The target is the HTH La-type RNA-binding domain of LHP1 from Cryptococcus neoformans var. grubii serotype A.

Target sequence: VPNLDPLRFYVLGQVEYYFSMQNLAMDFFLRQQMDSEGWIDIAMIASFNRIKSLTPETSIVRECMILSNYLEVREDKVRLSGAESHRWVLP

Starting nanobody binder, numbered sequentially along the chain: DVQLVESGGGLVQPGGSLRLSCAASGFTLSDYAMGWFRQAPGKEREFIGAITASGSLTYYADSEQGRFTISRDNSKNTLYLQMNSLRPEDTAVYYCAKAGDGYLDYEDEDEYEYWGQGTLVTVSS

This is the structural model for those sequences.
């Protein structure tokens, strides 16, 4: 596990909160952003006020997401890894 | 009910090692970032470090010199603190704590929602 500066820890901590079971159970706005495969635009996550207060750079948010084994990143999109990827997609 | 229970403290000689455990119940540990703090006699509670919900990143106080390692086993709902090369100044009560929702300042103890009772570590010859 890399020993990164506090910014990246804080960004990933916030992102993992958004994708937590506790948050997703209540966060219909975030779930509405998911496509049928569970993908969300990283730019959408990066636009959230709490993330913007940490960094204006979407590339930093993407770098942090890649470090998490909860998340899968493809190009400019992110989703939950593995079996959880489709769990929260709205019908 | 939410509970955090630290264990593994005790008396250890300088240069020794201890692994502390923090068993969580009443909530799903894997949803939350977690922190470790300590409080030496007569001092304010001091941040040691934190770990993201997934365990992918750790963040340590500047005062830590690479002697302590935070890890978690989400399948066992347990958080760990491995302490190596212990010194008398590491003598303290060690606490684990559950981060609150959506907080930004992991070093600030006020950002943590639930706390364990603490486990005493004494480093003495």
């Amino acid at each position: 596990v890399p020993n990164l500066d506090p910014l990246r820890f804080y960004v990933l901590g916030q992102v993992e909160y958004y994708f937590s079971m506790q948050n997703l159970a209540m966060d219909f706005f975030l779930r509405q952003q998911m496509d049928s495969e569970g993908w969300i635009d990283i730019a959408m996550i990066a636009s959230f006020n709490r993330i913007k207060s940490l960094t204006p750079e979407t590339s930093i948010v993407r770098e942090c997401m890649i470090l998490s084994n909860y998340l899968e990143v493809r190009e400019d999109k992110v989703r939950l890894s593995g079996a959880e990827s489709h769990r929260w997609v709205l019908p | 009910d939410v509970q955090l229970v630290e264990s593994g403290g005790g008396l250890v000689q300088p240069g020794g090692s201890l692994r502390l455990s923090c068993a969580a119940s009443g909530f799903t540990l894997s949803d939350y970032a977690m922190g470790w703090f300590r409080q030496a006699p007569g001092k304010e509670r001091e941040f040691i470090g934190a770990i993201t919900a997934s365990g992918s990143l750790t963040y340590y106080a500047d005062s830590e010199q690479g002697r302590f390692t935070i890890s978690r086993d989400n399948s066992k709902n347990t958080l760990y603190l491995q302490m190596n090369s212990l010194r008398p100044e590491d003598t303290a009560v060690y606490y684990c704590a559950k981060a609150g929702d959506g907080y930004l300042d992991y070093e600030d103890e006020d950002e943590y929602e639930y706390w364990g009772q603490g486990t005493l570590v004494t480093v003495s010859s």

All structures and binding effects here are computed rather than measured, and would need testing in the laboratory.

What does A53R do in the binder's CDR2 loop, where the backbone of Ala53 hydrogen-bonds to target Glu16 and Tyr70? Predicted binding is about the same, so the starting design remains the reference, the best design so far. Arginine keeps both bonds and lies against target Glu16, Tyr17 and Ser20, which suggests that extra contact here adds little.

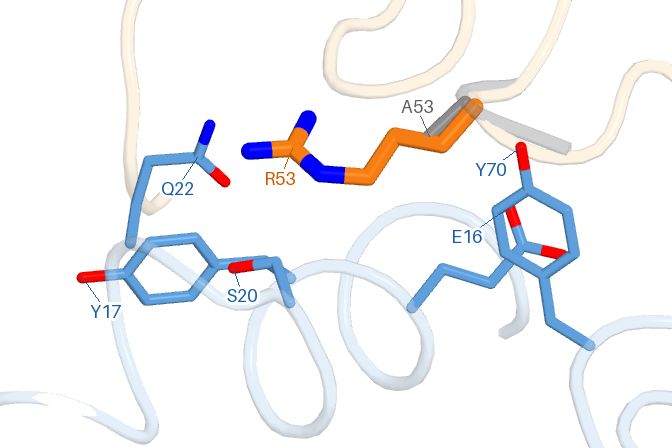
A53R near target Glu16, Tyr17, Ser20 and Tyr70, with the old side chain gray, the new one orange and target residues blue. In every panel, a dashed line is a polar contact in that particular model; the description keeps to bonds found in a majority of the models.

How does Y59V fare, given that binder Tyr59 rests on target Pro6, Phe9 and Tyr10? The variant is predicted to bind far worse. Valine reaches only Phe9, so it is probably too short to cover the surface that the aromatic ring spans.

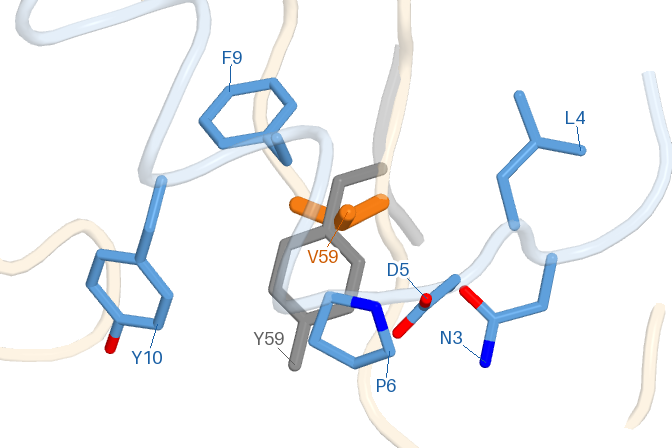
Y59V with target Pro6, Phe9 and Tyr10.

In CDR3, the backbone of binder Gly102 hydrogen-bonds to target Arg50, so what follows from G102F? Predicted binding hardly changes. Phenylalanine loses the bond but leans on target Tyr17 and Arg50, perhaps an even trade.

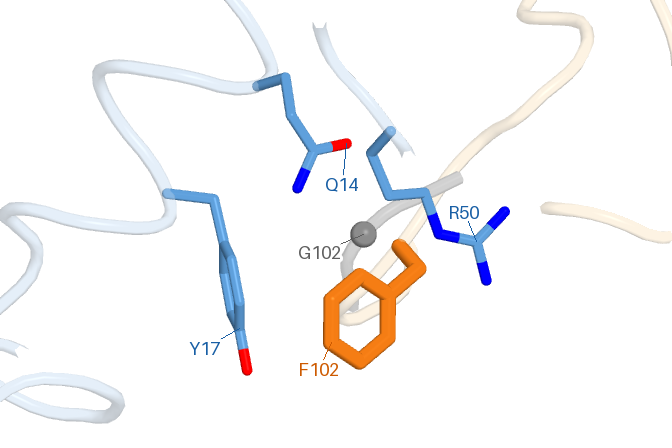
G102F with target Gln14, Tyr17 and Arg50.

What about L57N, at a binder leucine nestled among target Arg8, Phe9, Leu12 and Leu67? Predicted binding is far weaker, and the binder can no longer be placed reliably on the target. A polar amide is likely a poor match for this largely hydrophobic patch.

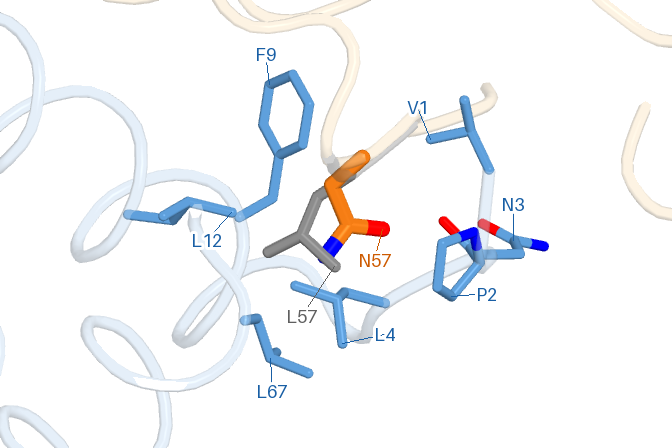
L57N with target Phe9, Leu12 and Leu67.

Binder Asp31 in CDR1 only grazes target Ser20, Met21 and Gln22, so what does D31Y bring? This variant is predicted to bind worse. Tyrosine does settle against target Met21, and the contacts do not explain the decline.

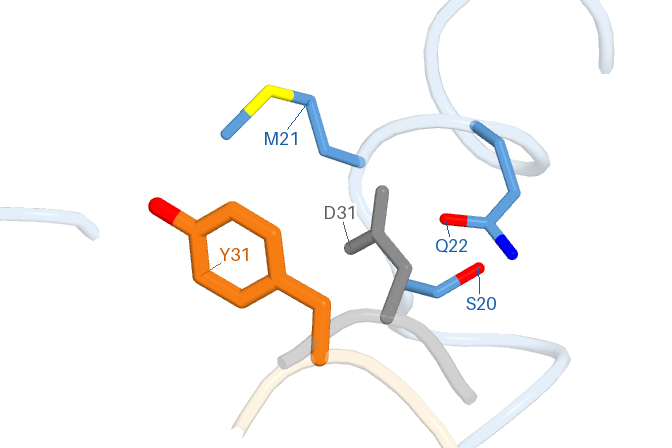
D31Y with target Ser20, Met21 and Gln22.

What happens with D105S, where binder Asp105 hydrogen-bonds to target Tyr10? Predicted binding is weaker. Serine makes no lasting contact with the target, possibly because it cannot reach the tyrosine as the longer carboxylate side chain does.

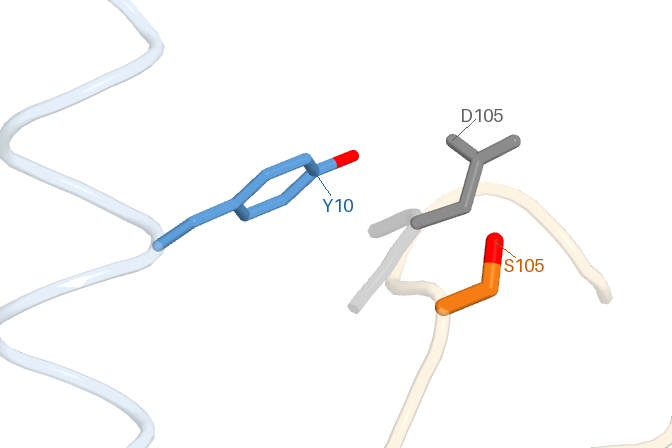
D105S with target Tyr10.

How does D101V affect a binder position that sits against target Tyr17? The variant is predicted to bind about as well as the reference. Valine keeps that contact and adds target Gln22, suggesting that the negative charge is dispensable here.

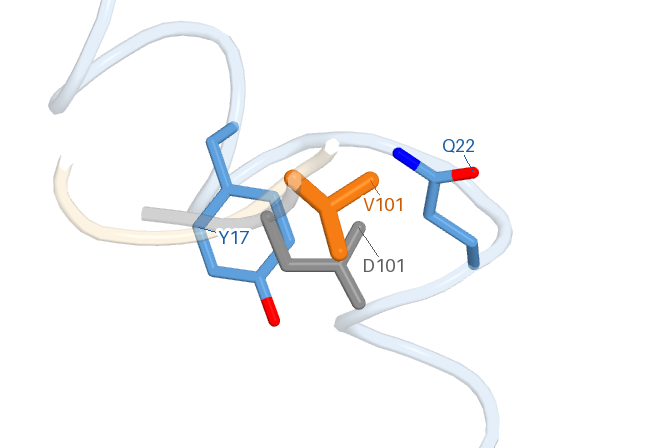
D101V with target Tyr17 and Gln22.

What comes of A53M+L57F, which enlarges both the binder alanine bonded to target Glu16 and Tyr70 and the binder leucine beside target Phe9, Leu12 and Leu67? Predicted binding is far weaker, with no trustworthy model of the complex. The rigid ring may not fit where leucine does, although neither substitution is tested alone.

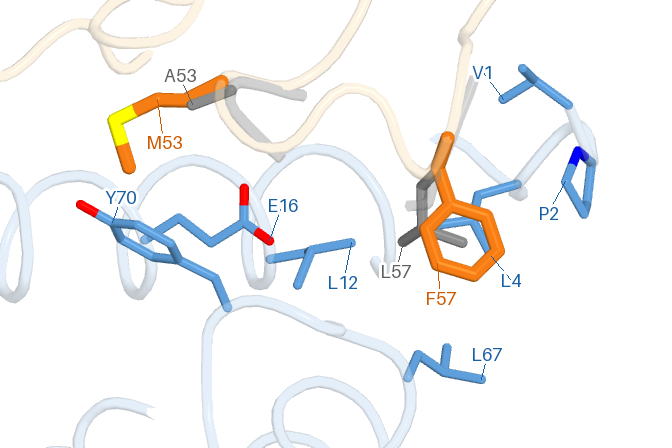
A53M+L57F with target Leu12, Glu16, Leu67 and Tyr70.

Does D31L matter, at the binder aspartate that skims target Ser20, Met21 and Gln22? Predicted binding is essentially unchanged. Leucine only brushes Met21 and Gln22, so one loosely engaged side chain seems to replace another.

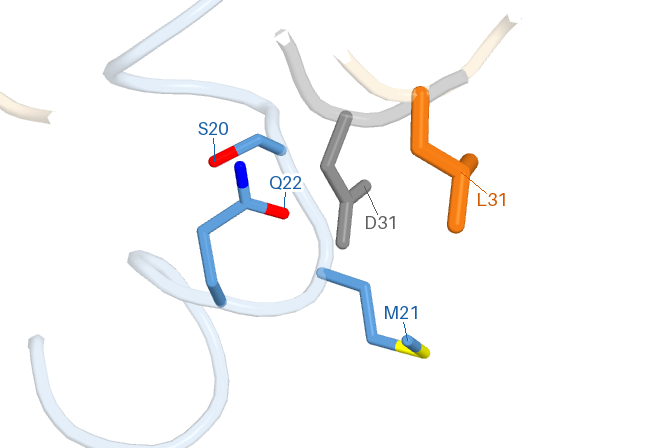
D31L with target Ser20, Met21 and Gln22.

What if G102W puts the largest side chain on the binder glycine bonded to target Arg50? The variant is predicted to bind about the same. Tryptophan gives up the backbone bond and touches target Phe9, while binder Asp101 forms a salt bridge with Arg50. These gains may offset the loss.

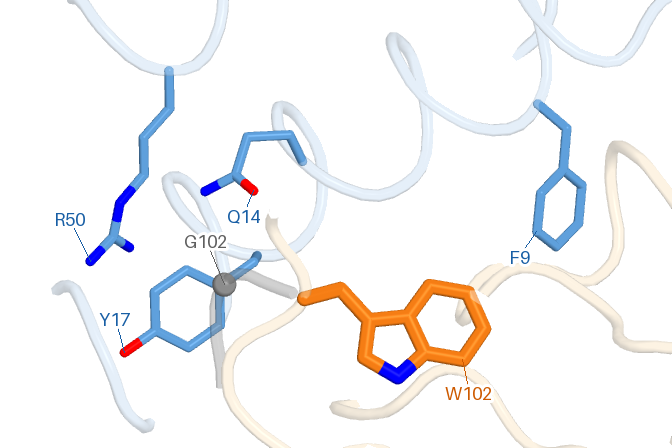
G102W with target Phe9, Tyr17 and Arg50.

How does A53R+L104K fare, changing binder Ala53 beside target Glu16 and Tyr70 along with binder Leu104, which contacts target Leu54? The pair is predicted to bind worse. Arginine makes the same contacts as before, but lysine leaves Leu54 and scarcely reaches target Tyr10, and binder Tyr59 loses its own contact with Tyr10. Since A53R alone is neutral, the cost probably comes from lysine in this particular combination.

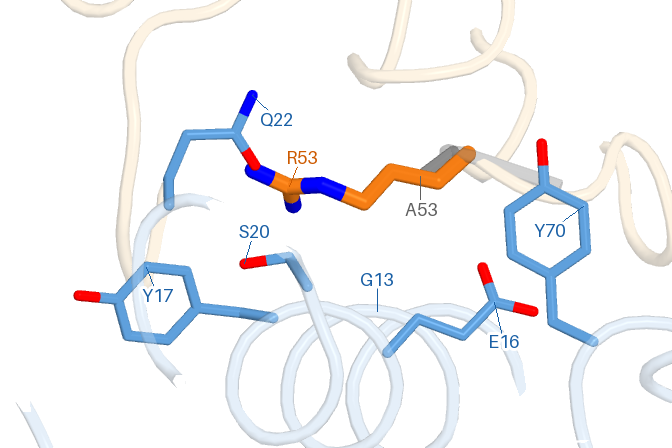
The A53R substitution of this pair, with target Glu16, Tyr17, Ser20 and Tyr70.

What does G102D do, placing an acid where the binder backbone bonds to target Arg50? Predicted binding is far weaker, and no dependable bound arrangement emerges to show why. Phenylalanine and tryptophan are both tolerated here, so the trouble is more likely charge than size, despite the nearby arginine.

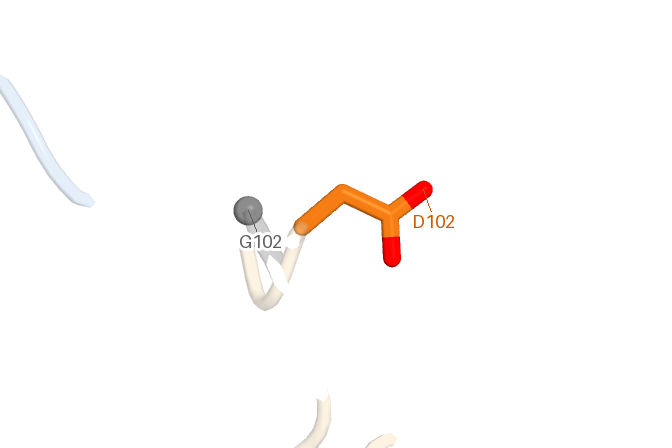
G102D, with the old binder laid onto the new pose and no target residue close enough to draw.

What is the effect of S54T+Y106L, when binder Ser54 bonds to target Glu16 and touches Tyr70, and binder Tyr106 lies on target Phe9 and Tyr10? Predicted binding is probably weaker. Threonine retains a bond to Glu16, but binder Ser30 and Ala53 lose their backbone bonds to the target. Leucine keeps Phe9 and the backbone bond to Tyr10, yet no longer packs against that tyrosine. Either substitution could be responsible, and the starting design is still the reference.

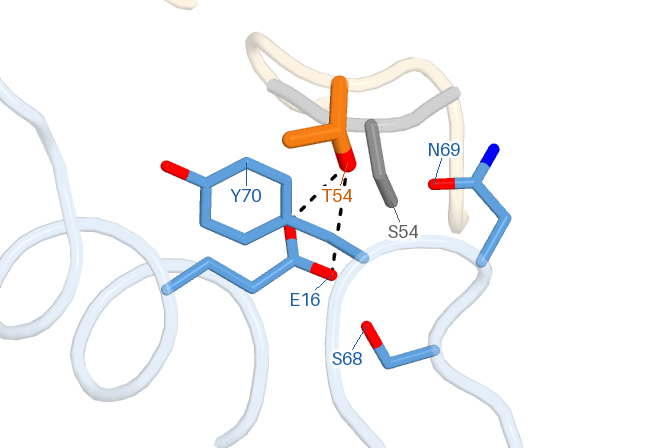
S54T with target Glu16, Ser68, Asn69 and Tyr70.

What about Y103V+L104K, where binder Tyr103 lightly contacts target Gln14 and Arg50, and binder Leu104 rests on target Leu54? This variant is predicted to bind slightly better and becomes the reference. The valine backbone hydrogen-bonds to target Arg50, and lysine lies along that same residue. A smaller neighbor may let lysine sit differently than it does in A53R+L104K, but the gain can only be assigned to the pair.

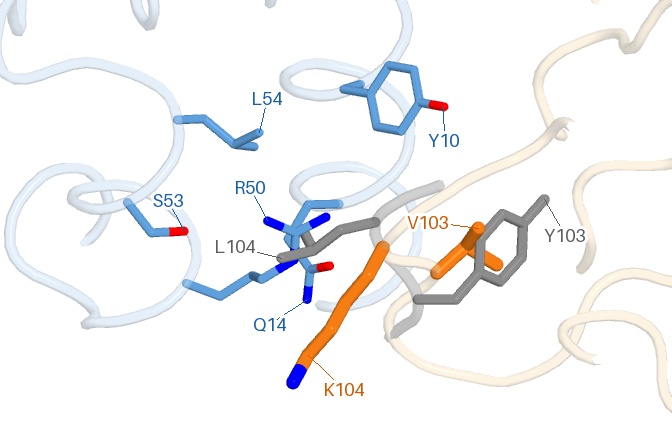
Y103V+L104K with target Gln14, Arg50 and Leu54.

What happens when S56A removes the binder hydroxyl that bonds to the backbone of target Leu67? Predicted binding is stronger, and the substitution joins Y103V+L104K in the reference. Alanine now sits against Leu67, and binder Tyr59 picks up target Asn3. A hydroxyl must shed water to form an interface bond, so a simple nonpolar contact may be the better bargain here.

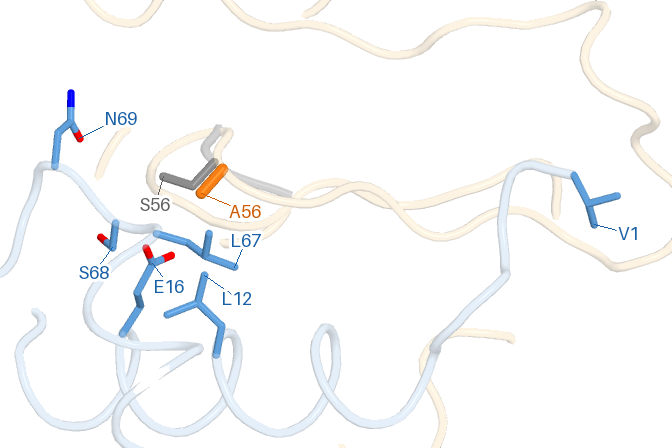
S56A with target Leu12, Glu16 and Leu67.

How does D31V+D101L compare, replacing the binder aspartates at the fringe of target Ser20, Met21 and Gln22 and against target Tyr17? Predicted binding stays level, and neither substitution is kept. Both new side chains contact Gln22, and leucine retains Tyr17. Binder Tyr32 loses its hold on Gln22, however, and binder Thr52 parts from target Leu12, which may cancel the gains.

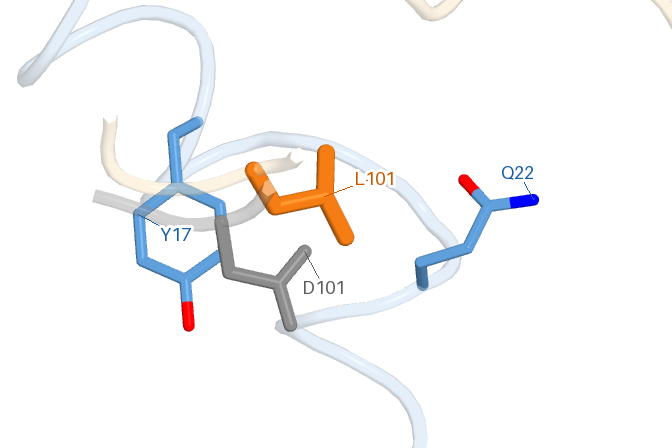
D101L with target Tyr17 and Gln22.

What does D31T change at the binder aspartate that loosely borders target Ser20, Met21 and Gln22? The variant is predicted to bind slightly better, and the substitution is carried forward. Threonine hydrogen-bonds to Gln22 through both its backbone and its side chain, while binder Tyr32 gives up its bond to that residue. A short hydroxyl-bearing side chain seems to suit the glutamine amide better than the acidic, aromatic or aliphatic alternatives.

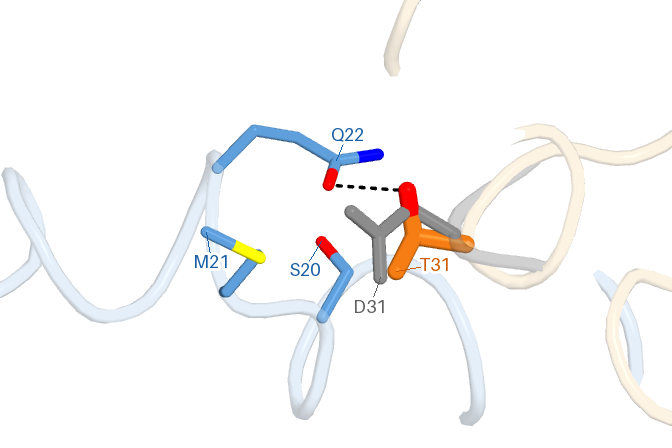
D31T with target Ser20, Met21 and Gln22.

The best design overall carries D31T+S56A+Y103V+L104K. It is predicted to bind far better than the starting design, and its interface is modelled with confidence.

Its sequence: DVQLVESGGGLVQPGGSLRLSCAASGFTLSTYAMGWFRQAPGKEREFIGAITASGALTYYADSEQGRFTISRDNSKNTLYLQMNSLRPEDTAVYYCAKAGDGVKDYEDEDEYEYWGQGTLVTVSS

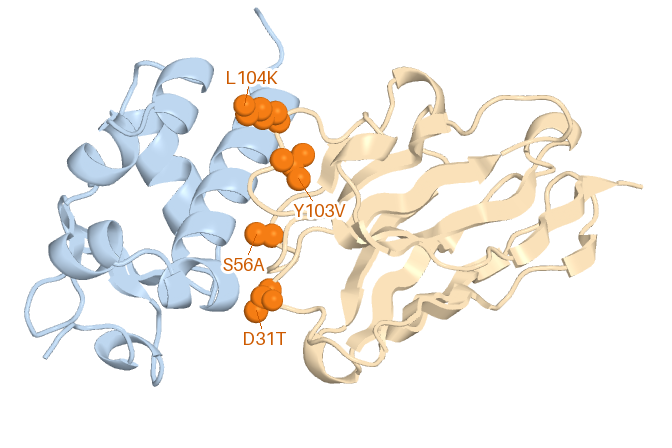
The whole final complex, with the target pale blue, the binder pale orange and the side chains that differ from the start as orange spheres.

The predictions favor a binder that covers the hydrophobic surface around target Phe9. Binder Leu57 fits among target Arg8, Phe9, Leu12 and Leu67, the rings of binder Tyr59 and Tyr106 cover target Phe9 and Tyr10, and binder Ala50 and Thr52 fill in beside them. Leucine at binder position 57, an aromatic ring at 59 and a small nonpolar residue at 56 are the preferred choices.

Around this core, the models favor well-placed hydrogen bonds, many from the backbone. Binder Ser30, Ala53, Ser54 and framework Asn74 hold the region of target Glu16 and Tyr70, binder Thr31 offers a hydroxyl to target Gln22, and binder Val103 and Lys104, best taken together, engage target Arg50. Binder positions 101 and 102 accept hydrophobic side chains without clear benefit.

The predictions argue most strongly against a polar amide at binder position 57, a short side chain at 59, an acid at 102 and enlarging 53 and 57 together. They also disfavor tyrosine at 31 and serine at 105, although the bond from Asp105 is not among the final design's contacts. On this target, added contact alone is a poor guide to stronger predicted binding.